Nanobody substitutions against an LptE family protein

A tyrosine stands out from a strand of the target, an LptE family protein, offering an aromatic ring and a hydroxyl among several acidic side chains. All structures and binding effects here come from computation, not measurement.

Target sequence: MVQFCRISILFLTLALSSCKGGYSFTGGNVGDAKTMQVDFFDNNAQIVNPETSQWMTEAIKDIFVQQTPLELVQGPADMYISGEINEYSLRPQAARGPSEVAQMLFTISVQVEFINELTPENNFNARFSRSRPYDADLNFSDIENELAAEIIKELREDVLNRAIANW

Starting nanobody: QVQLQESGGGLVQAGGSLRLSCAASGRTSSISKMGWYRQAPGKERELVATIHRSGPEFYADSVRGRFTIARDNAKNTVYLQMNSLNPEDTAVYYCNAMVFPEGSERYVHYWGQGTQVTVSS

Predicted complex (target, then binder):
């Protein structure tokens, strides 16, 4: 219990949220798999931020290391994951009046291929997408990295949950 | 649609080697990975080795260290080099392609007709 949740006196609310993703899924969700290879996530989006591929790839590696007993390997592995970033976009979401935008929507999407050689029925190739609105008066370049980091964190959680959630 | 054609099976003495080939044709750009399965008499079909189109390989424990899978990207062909063969490797070997159809999150499989490998003691 304490190892699920290193929690202060107010842990009841946070502990319930934090503990749900913990050890109860480790053995069952990965089955007999012990090793995983994470391939580089290519950026095929029309608007290219060259650092996004590295950030996404490292975020995927990090969440699998942090939340599963899998060992990341270079070479033959029980599980394999790869993907591509195929959307990195800004679009108007809200307006103040005719021809004036009040809010923008920043979206990152990835297409992810996941293979479990020991449990092939869990294989998928699926798209994951997350967005953040921001005030159109702000300069995107000033907030881009913070918004991208938030979106990438959500995307990596979605991918992990799809790959190893109880089935 | 993907079509698979296997070759290279045959009879070999224990300790010997064989090389299987599998050429893919048709809509090969949709192939995510290719590989080999085998089925011995009275047993279920089992995975032997796979290679993903980006390079990653997988081997069943029973063949690790003895078998090597390789891919010729230009020819959409995969090879299985089988060394140190023993009678328990006797089986029909099937080529497999795993394909992600346009617009689908789920994979489908295509199979070859199989090639017999017989290892005599």
């Amino acid at each position: 219990m304490v190892q699920f949740c290193r929690i202060s006196i107010l842990f009841l609310t946070l502990a319930l949220s934090s503990c749900k993703g913990g050890y109860s899924f480790t053995g069952g969700n990965v089955g007999d798999a012990k090793t995983m290879q994470v391939d580089f996530f290519d950026n095929n989006a029309q608007i290219v931020n060259p650092e996004t591929s590295q950030w996404m790839t490292e975020a995927i590696k990090d969440i699998f290391v942090q939340q599963t007993p899998l060992e990341l390997v270079q070479g033959p592995a029980d599980m394999y994951i790869s993907g591509e970033i195929n959307e990195y976009s800004l679009r108007p979401q809200a307006a103040r009046g005719p021809s004036e935008v009040a809010q923008m929507l920043f979206t990152i999407s990835v297409q992810v291929e996941f293979i479990n050689e020991l449990t092939p029925e869990n294989n998928f190739n699926a798209r994951f997408s997350r967005s953040r609105p921001y005030d159109a008066d702000l300069n995107f370049s000033d907030i881009e990295n913070e918004l991208a980091a938030e979106i990438i964190k959500e995307l990596r959680e979605d991918v992990l949950n799809r790959a190893i959630a109880n089935w | 649609q993907v079509q698979l054609q296997e070759s290279g099976g045959g009879l070999v003495q224990a300790g010997g080697s064989l090389r299987l080939s599998c050429a893919a044709s048709g809509r090969t750009s949709s192939i995510s990975k290719m590989g080999w399965y085998r089925q011995a008499p009275g047993k279920e079909r089992e995975l032997v080795a796979t290679i993903h189109r980006s390079g990653p390989e997988f081997y069943a424990d029973s063949v690790r260290g003895r078998f090597t899978i390789a891919r010729d990207n230009a020819k959409n062909t995969v090879y299985l080099q089988m060394n140190s063969l023993n009678p328990e490797d006797t089986a029909v070997y099937y080529c497999n392609a795993m394909v992600f159809p346009e617009g689908s999150e789920r994979y489908v499989h295509y199979w070859g007709q199989g090639t017999q490998v017989t290892v005599s003691s």

Numbering is sequential along each chain and follows no antibody scheme. The tyrosine is target Y80, which faces the binder's CDR2. CDR1 reaches target E113 and E117, while CDR3 runs beside target N125.

1. The mutant is S54->R/Y107->W. In CDR2, S54 hydrogen-bonds to target D39 and Y80; in CDR3, Y107 rests on target N123. The predicted interaction suffers badly relative to the starting design. No reliable pose emerges, possibly because one or both larger side chains do not fit.

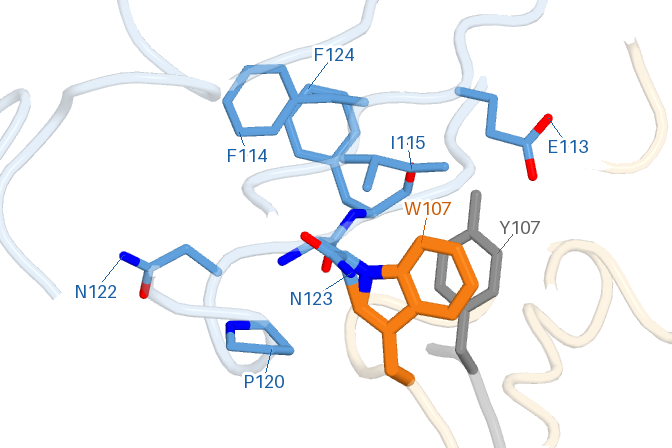
Y107->W near target P120, N123 and F124, with the old side chain gray, the new one orange and target residues blue. Here and below, any dashes link polar atoms that lie close in one sampled model; some don't hold up in repeat predictions, and the text doesn't count them.

2. T50->V/P56->L/F100->E alters two CDR2 residues and one in CDR3. T50 hydrogen-bonds to target E117, P56 lies against target Q37 and Y80, and F100 meets target N125. What this does is sharply reduce predicted binding. The binder cannot be placed with confidence; losing a hydroxyl and adding a carboxylate near an acidic surface are both plausible costs.

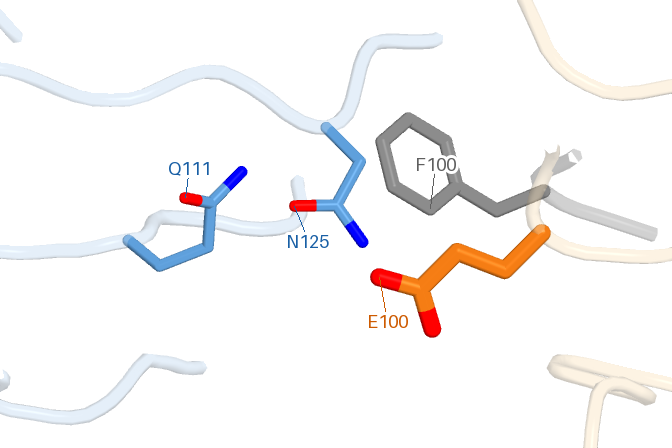
F100->E laid onto the earlier pose, beside target Q111 and N125.

3. H52->N/F100->Y replaces the CDR2 histidine that touches target Y80 and hydrogen-bonds to E113, along with the ring on target N125. The entry is a large predicted regression from the starting design. There is no dependable pose to inspect, though asparagine may be too small to bridge the histidine's partners.

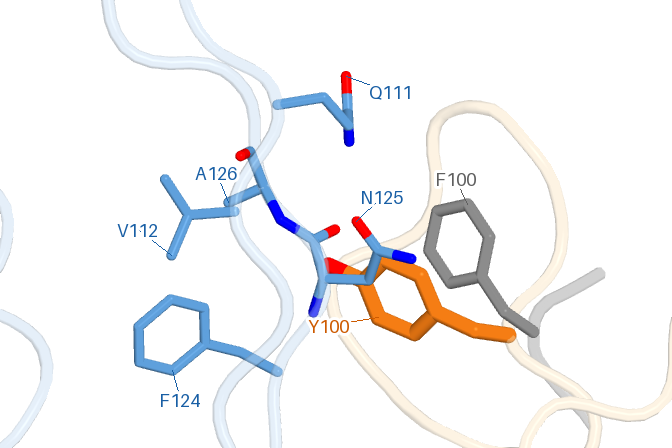
F100->Y laid onto the earlier pose, near target Q111, F124 and N125.

4. S54->A/P56->F removes the hydroxyl bonded to target D39 and Y80 and replaces the proline against Q37 and Y80. The modelled interaction benefits, and this becomes the best design so far. A54 only grazes target D39, while F56 contacts Q37, D39 and Y80. The ring probably covers this patch better than proline, but this mutant alone cannot separate the substitutions.

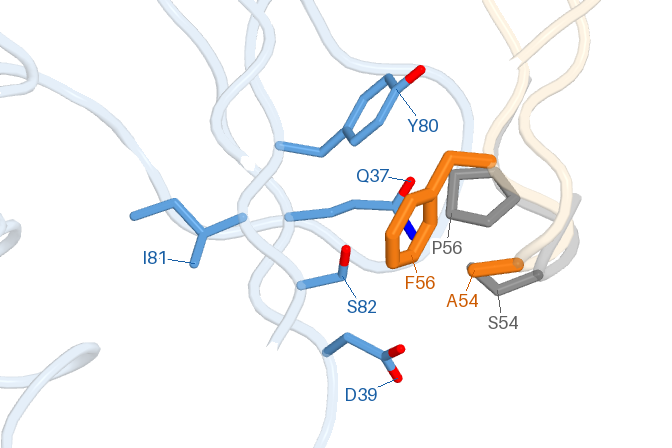
S54->A/P56->F with target Q37, D39 and Y80.

5. H52->I/F56->W/F100->Q changes the histidine on target Y80 and E113, the newly installed ring, and F100, which now touches target E113, I115 and N123 through N125. The effect is to cut expected binding steeply. I52 keeps Y80 but loses E113, W56 contacts target Q37, G75 and Y80, and Q100 hydrogen-bonds to N125. Binder Y107 also gains hydrogen bonds to target E113 and F124 while leaving P120. The new bonds apparently cannot offset the lost histidine bond and broad packing.

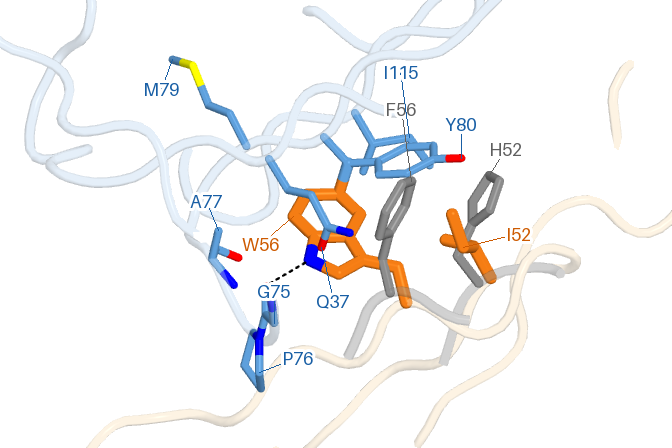
H52->I/F56->W with target Q37, G75, Y80 and I115.

6. E105->L/R106->H lies in CDR3. E105 pairs backbone to backbone with target N125, touches A126 and forms a salt bridge with R162; R106 just brushes target E121. This goes down as a large predicted regression from the best design so far. The pose is uncertain, but leucine cannot make the salt bridge, a likely cost.

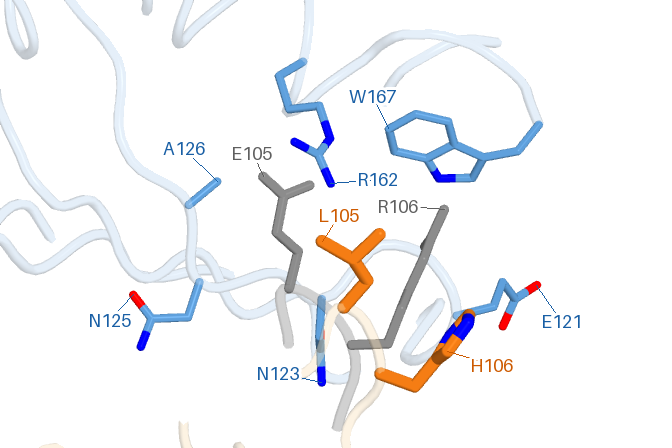
E105->L/R106->H laid onto the earlier pose, with target E121, N125 and R162.

7. A54->S returns serine to the position where alanine scarcely reaches target D39. The predicted interaction benefits, and the mutant is carried forward. S54 sits against target Y80 and hydrogen-bonds to it, which likely explains the gain. Binder K33 and H52 also pick up target I115, and framework L47 meets target E117. Only P56->F now differs from the start, so that substitution earns credit of its own.

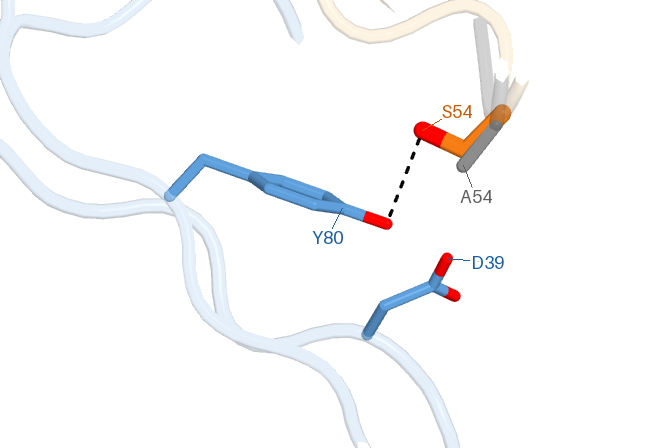
A54->S with target D39 and Y80.

8. H52->K/F56->L exchanges both rings that touch target Y80. H52 also contacts target E113 and I115, and F56 reaches Q37, A77 and M79. What the pair does is greatly weaken computed binding. No trustworthy pose results. Flat rings may suit this patch in a way that flexible chains do not, even one with a charge complementary to E113.

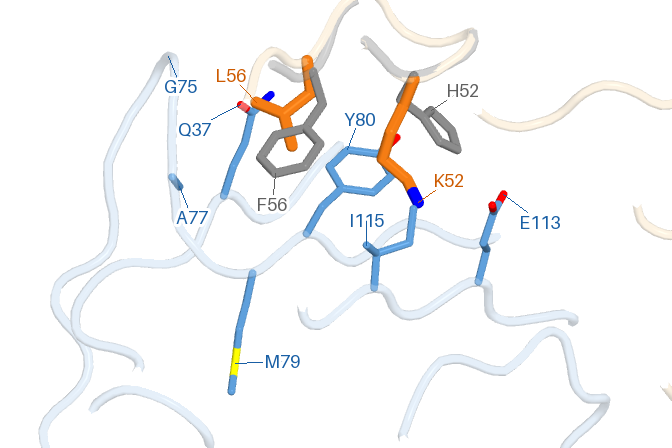
H52->K/F56->L laid onto the earlier pose, with target Q37, Y80 and E113.

9. S54->I puts a branched hydrocarbon in place of the serine bonded to target Y80. The entry is a steep predicted fall from the best design so far. I54 lies against target D39, the hydrogen bond is gone, and the neighboring contacts gained in mutant 7 disappear. Together with the alanine result, this suggests that a small hydroxyl suits the position, and nonpolar bulk beside a carboxylate does not.

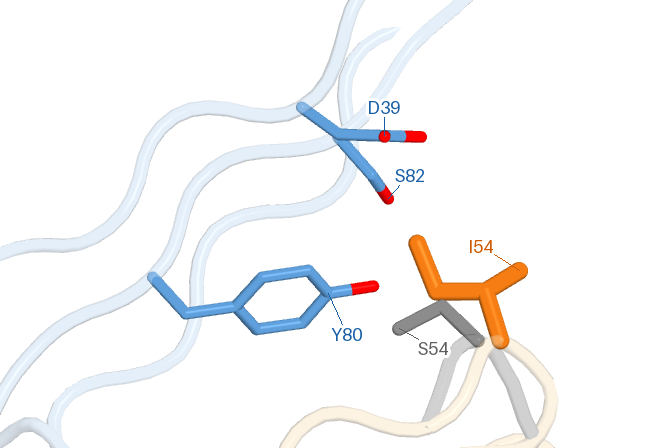
S54->I with target D39, Y80 and S82.

10. E105->T/Y107->S shortens the glutamate paired with target R162 and the tyrosine that touches target N123 and hydrogen-bonds to the P120 backbone. The modelled interaction suffers. The binder adopts a different pose, with T105 pairing backbones with target F40 and S107 bonding to target D39. CDR3 seems to have lost its original hold, though neither substitution can be blamed alone.

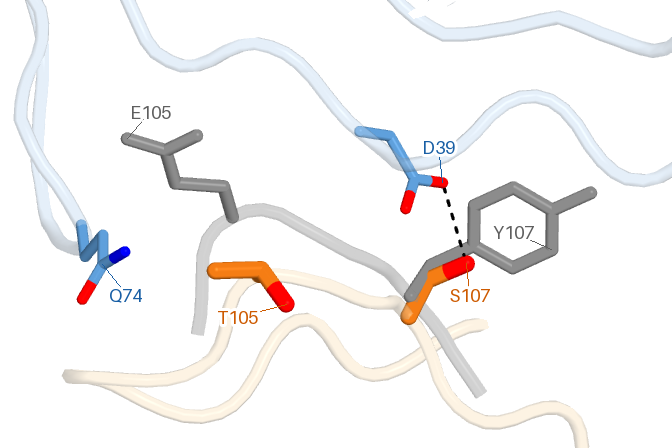
E105->T/Y107->S with the old binder laid onto the new pose, near target D39 and Q74.

11. F58->P/Y59->R replaces adjacent CDR2 aromatics: F58 lies across target D78, E117 and L118, and Y59 leans on target P76. What this does is lower predicted binding drastically. The placement is unresolved. Lost ring surface could be responsible, as could proline distorting the backbone.

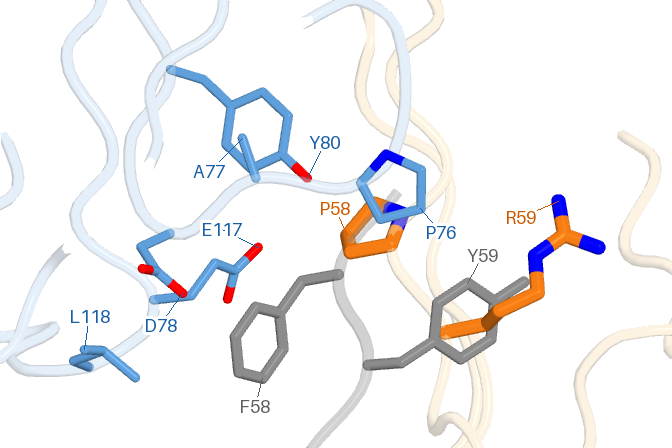
F58->P/Y59->R with target P76, D78, E117 and L118.

12. S32->H/K33->W/E57->F spans CDR1 and CDR2. S32 hydrogen-bonds to target E113, K33 touches I115 and forms a salt bridge with E117, and E57 pairs backbones with target A77. The entry is a major predicted regression. No credible pose is found, and the added rings may simply crowd the interface.

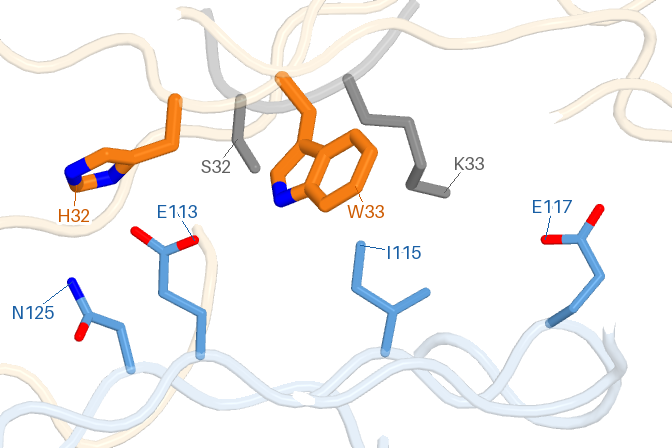
S32->H/K33->W with target E113, I115 and E117.

13. T50->F/H52->N/F100->N alters the threonine bonded to target E117, the histidine on target Y80, E113 and I115, and the ring over target E113 and N123 through N125. The expected interaction suffers heavily. Without a firm pose the cause stays open, although, as in mutant 3, the rings at 52 and 100 are both changed.

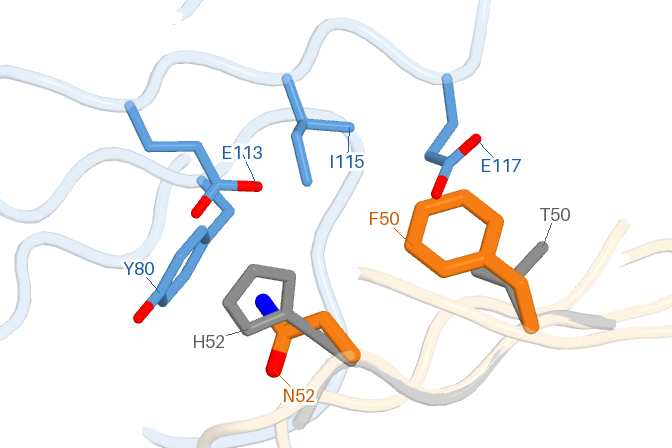
T50->F/H52->N laid onto the earlier pose, with target Y80, E113 and E117.

14. S54->M/F58->V/E105->L replaces the hydroxyl on target Y80, the ring on target D78, E117 and L118, and the charge paired with target R162. The effect is to reduce computed binding severely. The complex has no convincing arrangement, and any of these changes could contribute.

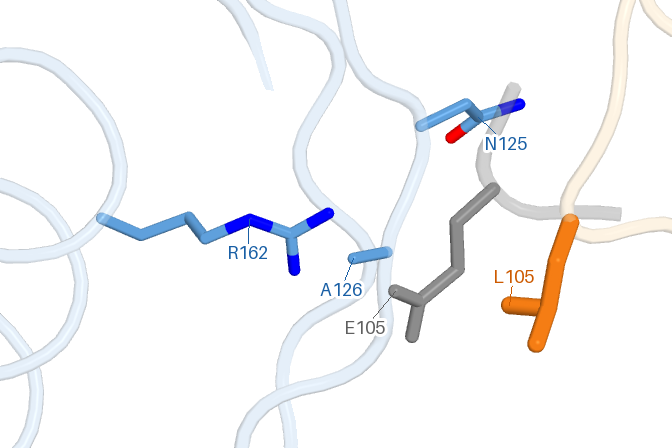
E105->L laid onto the earlier pose, with target N125, A126 and R162.

15. S54->M/E105->R again changes the partners of target Y80 and R162, this time leaving F58 in place. This enters as a large predicted step back from the best design so far. No pose is reliable. Arginine may repel target R162, and methionine lacks the serine's hydroxyl.

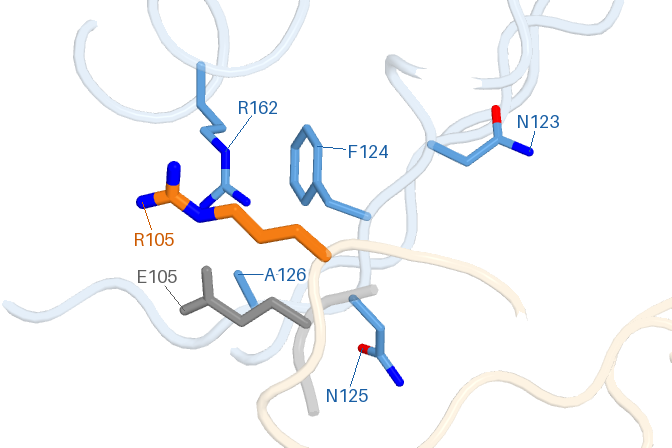
E105->R laid onto the earlier pose, with target N125, A126 and R162.

16. K33->L/Y59->F/Y107->S touches each CDR. K33 contacts target I115 and pairs with E117, Y59 rests on target P76, and Y107 engages target P120 and N123. The predicted interaction benefits, and all three substitutions are carried forward. L33 keeps I115 without the salt bridge, F59 keeps P76, and S107 hardly reaches its neighbors. Leucine may suit the nonpolar I115, but the contacts do not clearly explain the gain, and no substitution is isolated. The tolerance of S107 here points to E105->T as the likelier trouble in mutant 10.

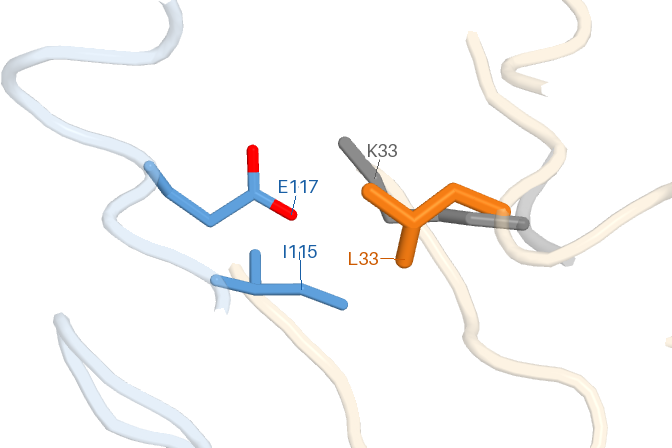
K33->L with target I115 and E117.

17. F58->Y/S107->Q adds a hydroxyl to the ring on target D78, E117 and L118 and lengthens the serine that skims target P120 and N123. What this does is leave predicted binding about as it was, so neither substitution is kept. Y58 holds the same partners, and Q107 hydrogen-bonds to target N123 and the P120 backbone. Those bonds may only repay the cost of displacing water.

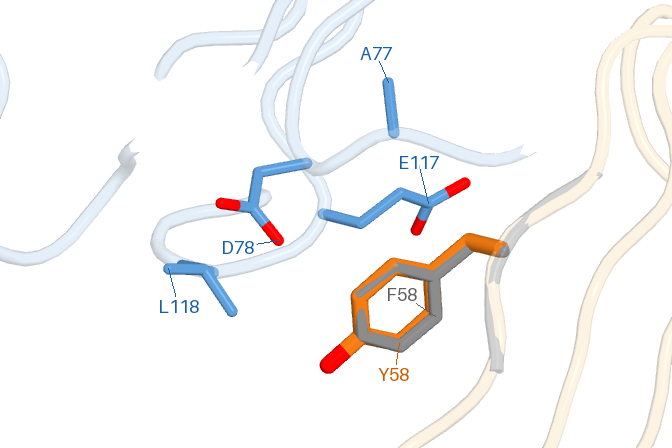
F58->Y with target D78, E117 and L118.

The best design overall is mutant 16, which carries K33->L/P56->F/Y59->F/Y107->S relative to the start. Its predicted binding is far better than the starting design's, and its interface is modelled with confidence.

Final sequence: QVQLQESGGGLVQAGGSLRLSCAASGRTSSISLMGWYRQAPGKERELVATIHRSGFEFFADSVRGRFTIARDNAKNTVYLQMNSLNPEDTAVYYCNAMVFPEGSERSVHYWGQGTQVTVSS

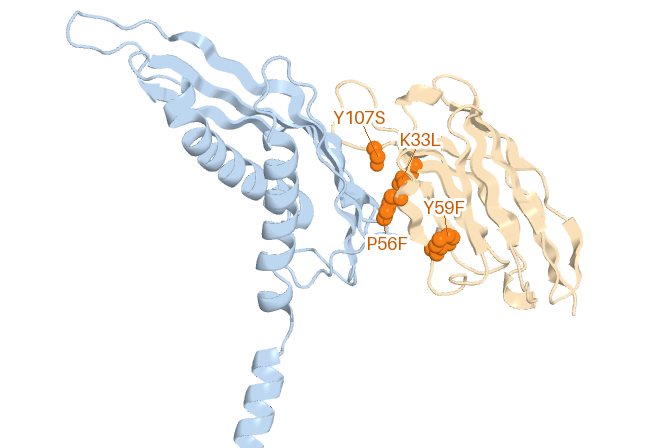
The whole final complex, with the target pale blue, the binder pale orange and side chains that differ from the start as orange spheres.

The predictions favor a binder whose CDR2 surrounds target Y80. The clearest evidence is for phenylalanine at 56 and a small, hydrogen-bonding serine at 54. Support for other positions comes from combined substitutions and is less certain: histidine at 52 between target Y80 and E113, hydroxyls at 32 and 50 for target E113 and E117, and aromatic rings at 58 and 59 over the target's loops. In CDR3, the favored residues are phenylalanine at 100 and glutamate at 105, which lies along target N125 and pairs with R162.

Binder position 33 can do without its charge when leucine covers target I115, and 107 accepts serine or glutamine in place of a ring. The predictions argue against bulk at 54, against trading the rings at 52, 56, 58 and 100 for nonaromatic side chains, and against removing or reversing the charge at 105.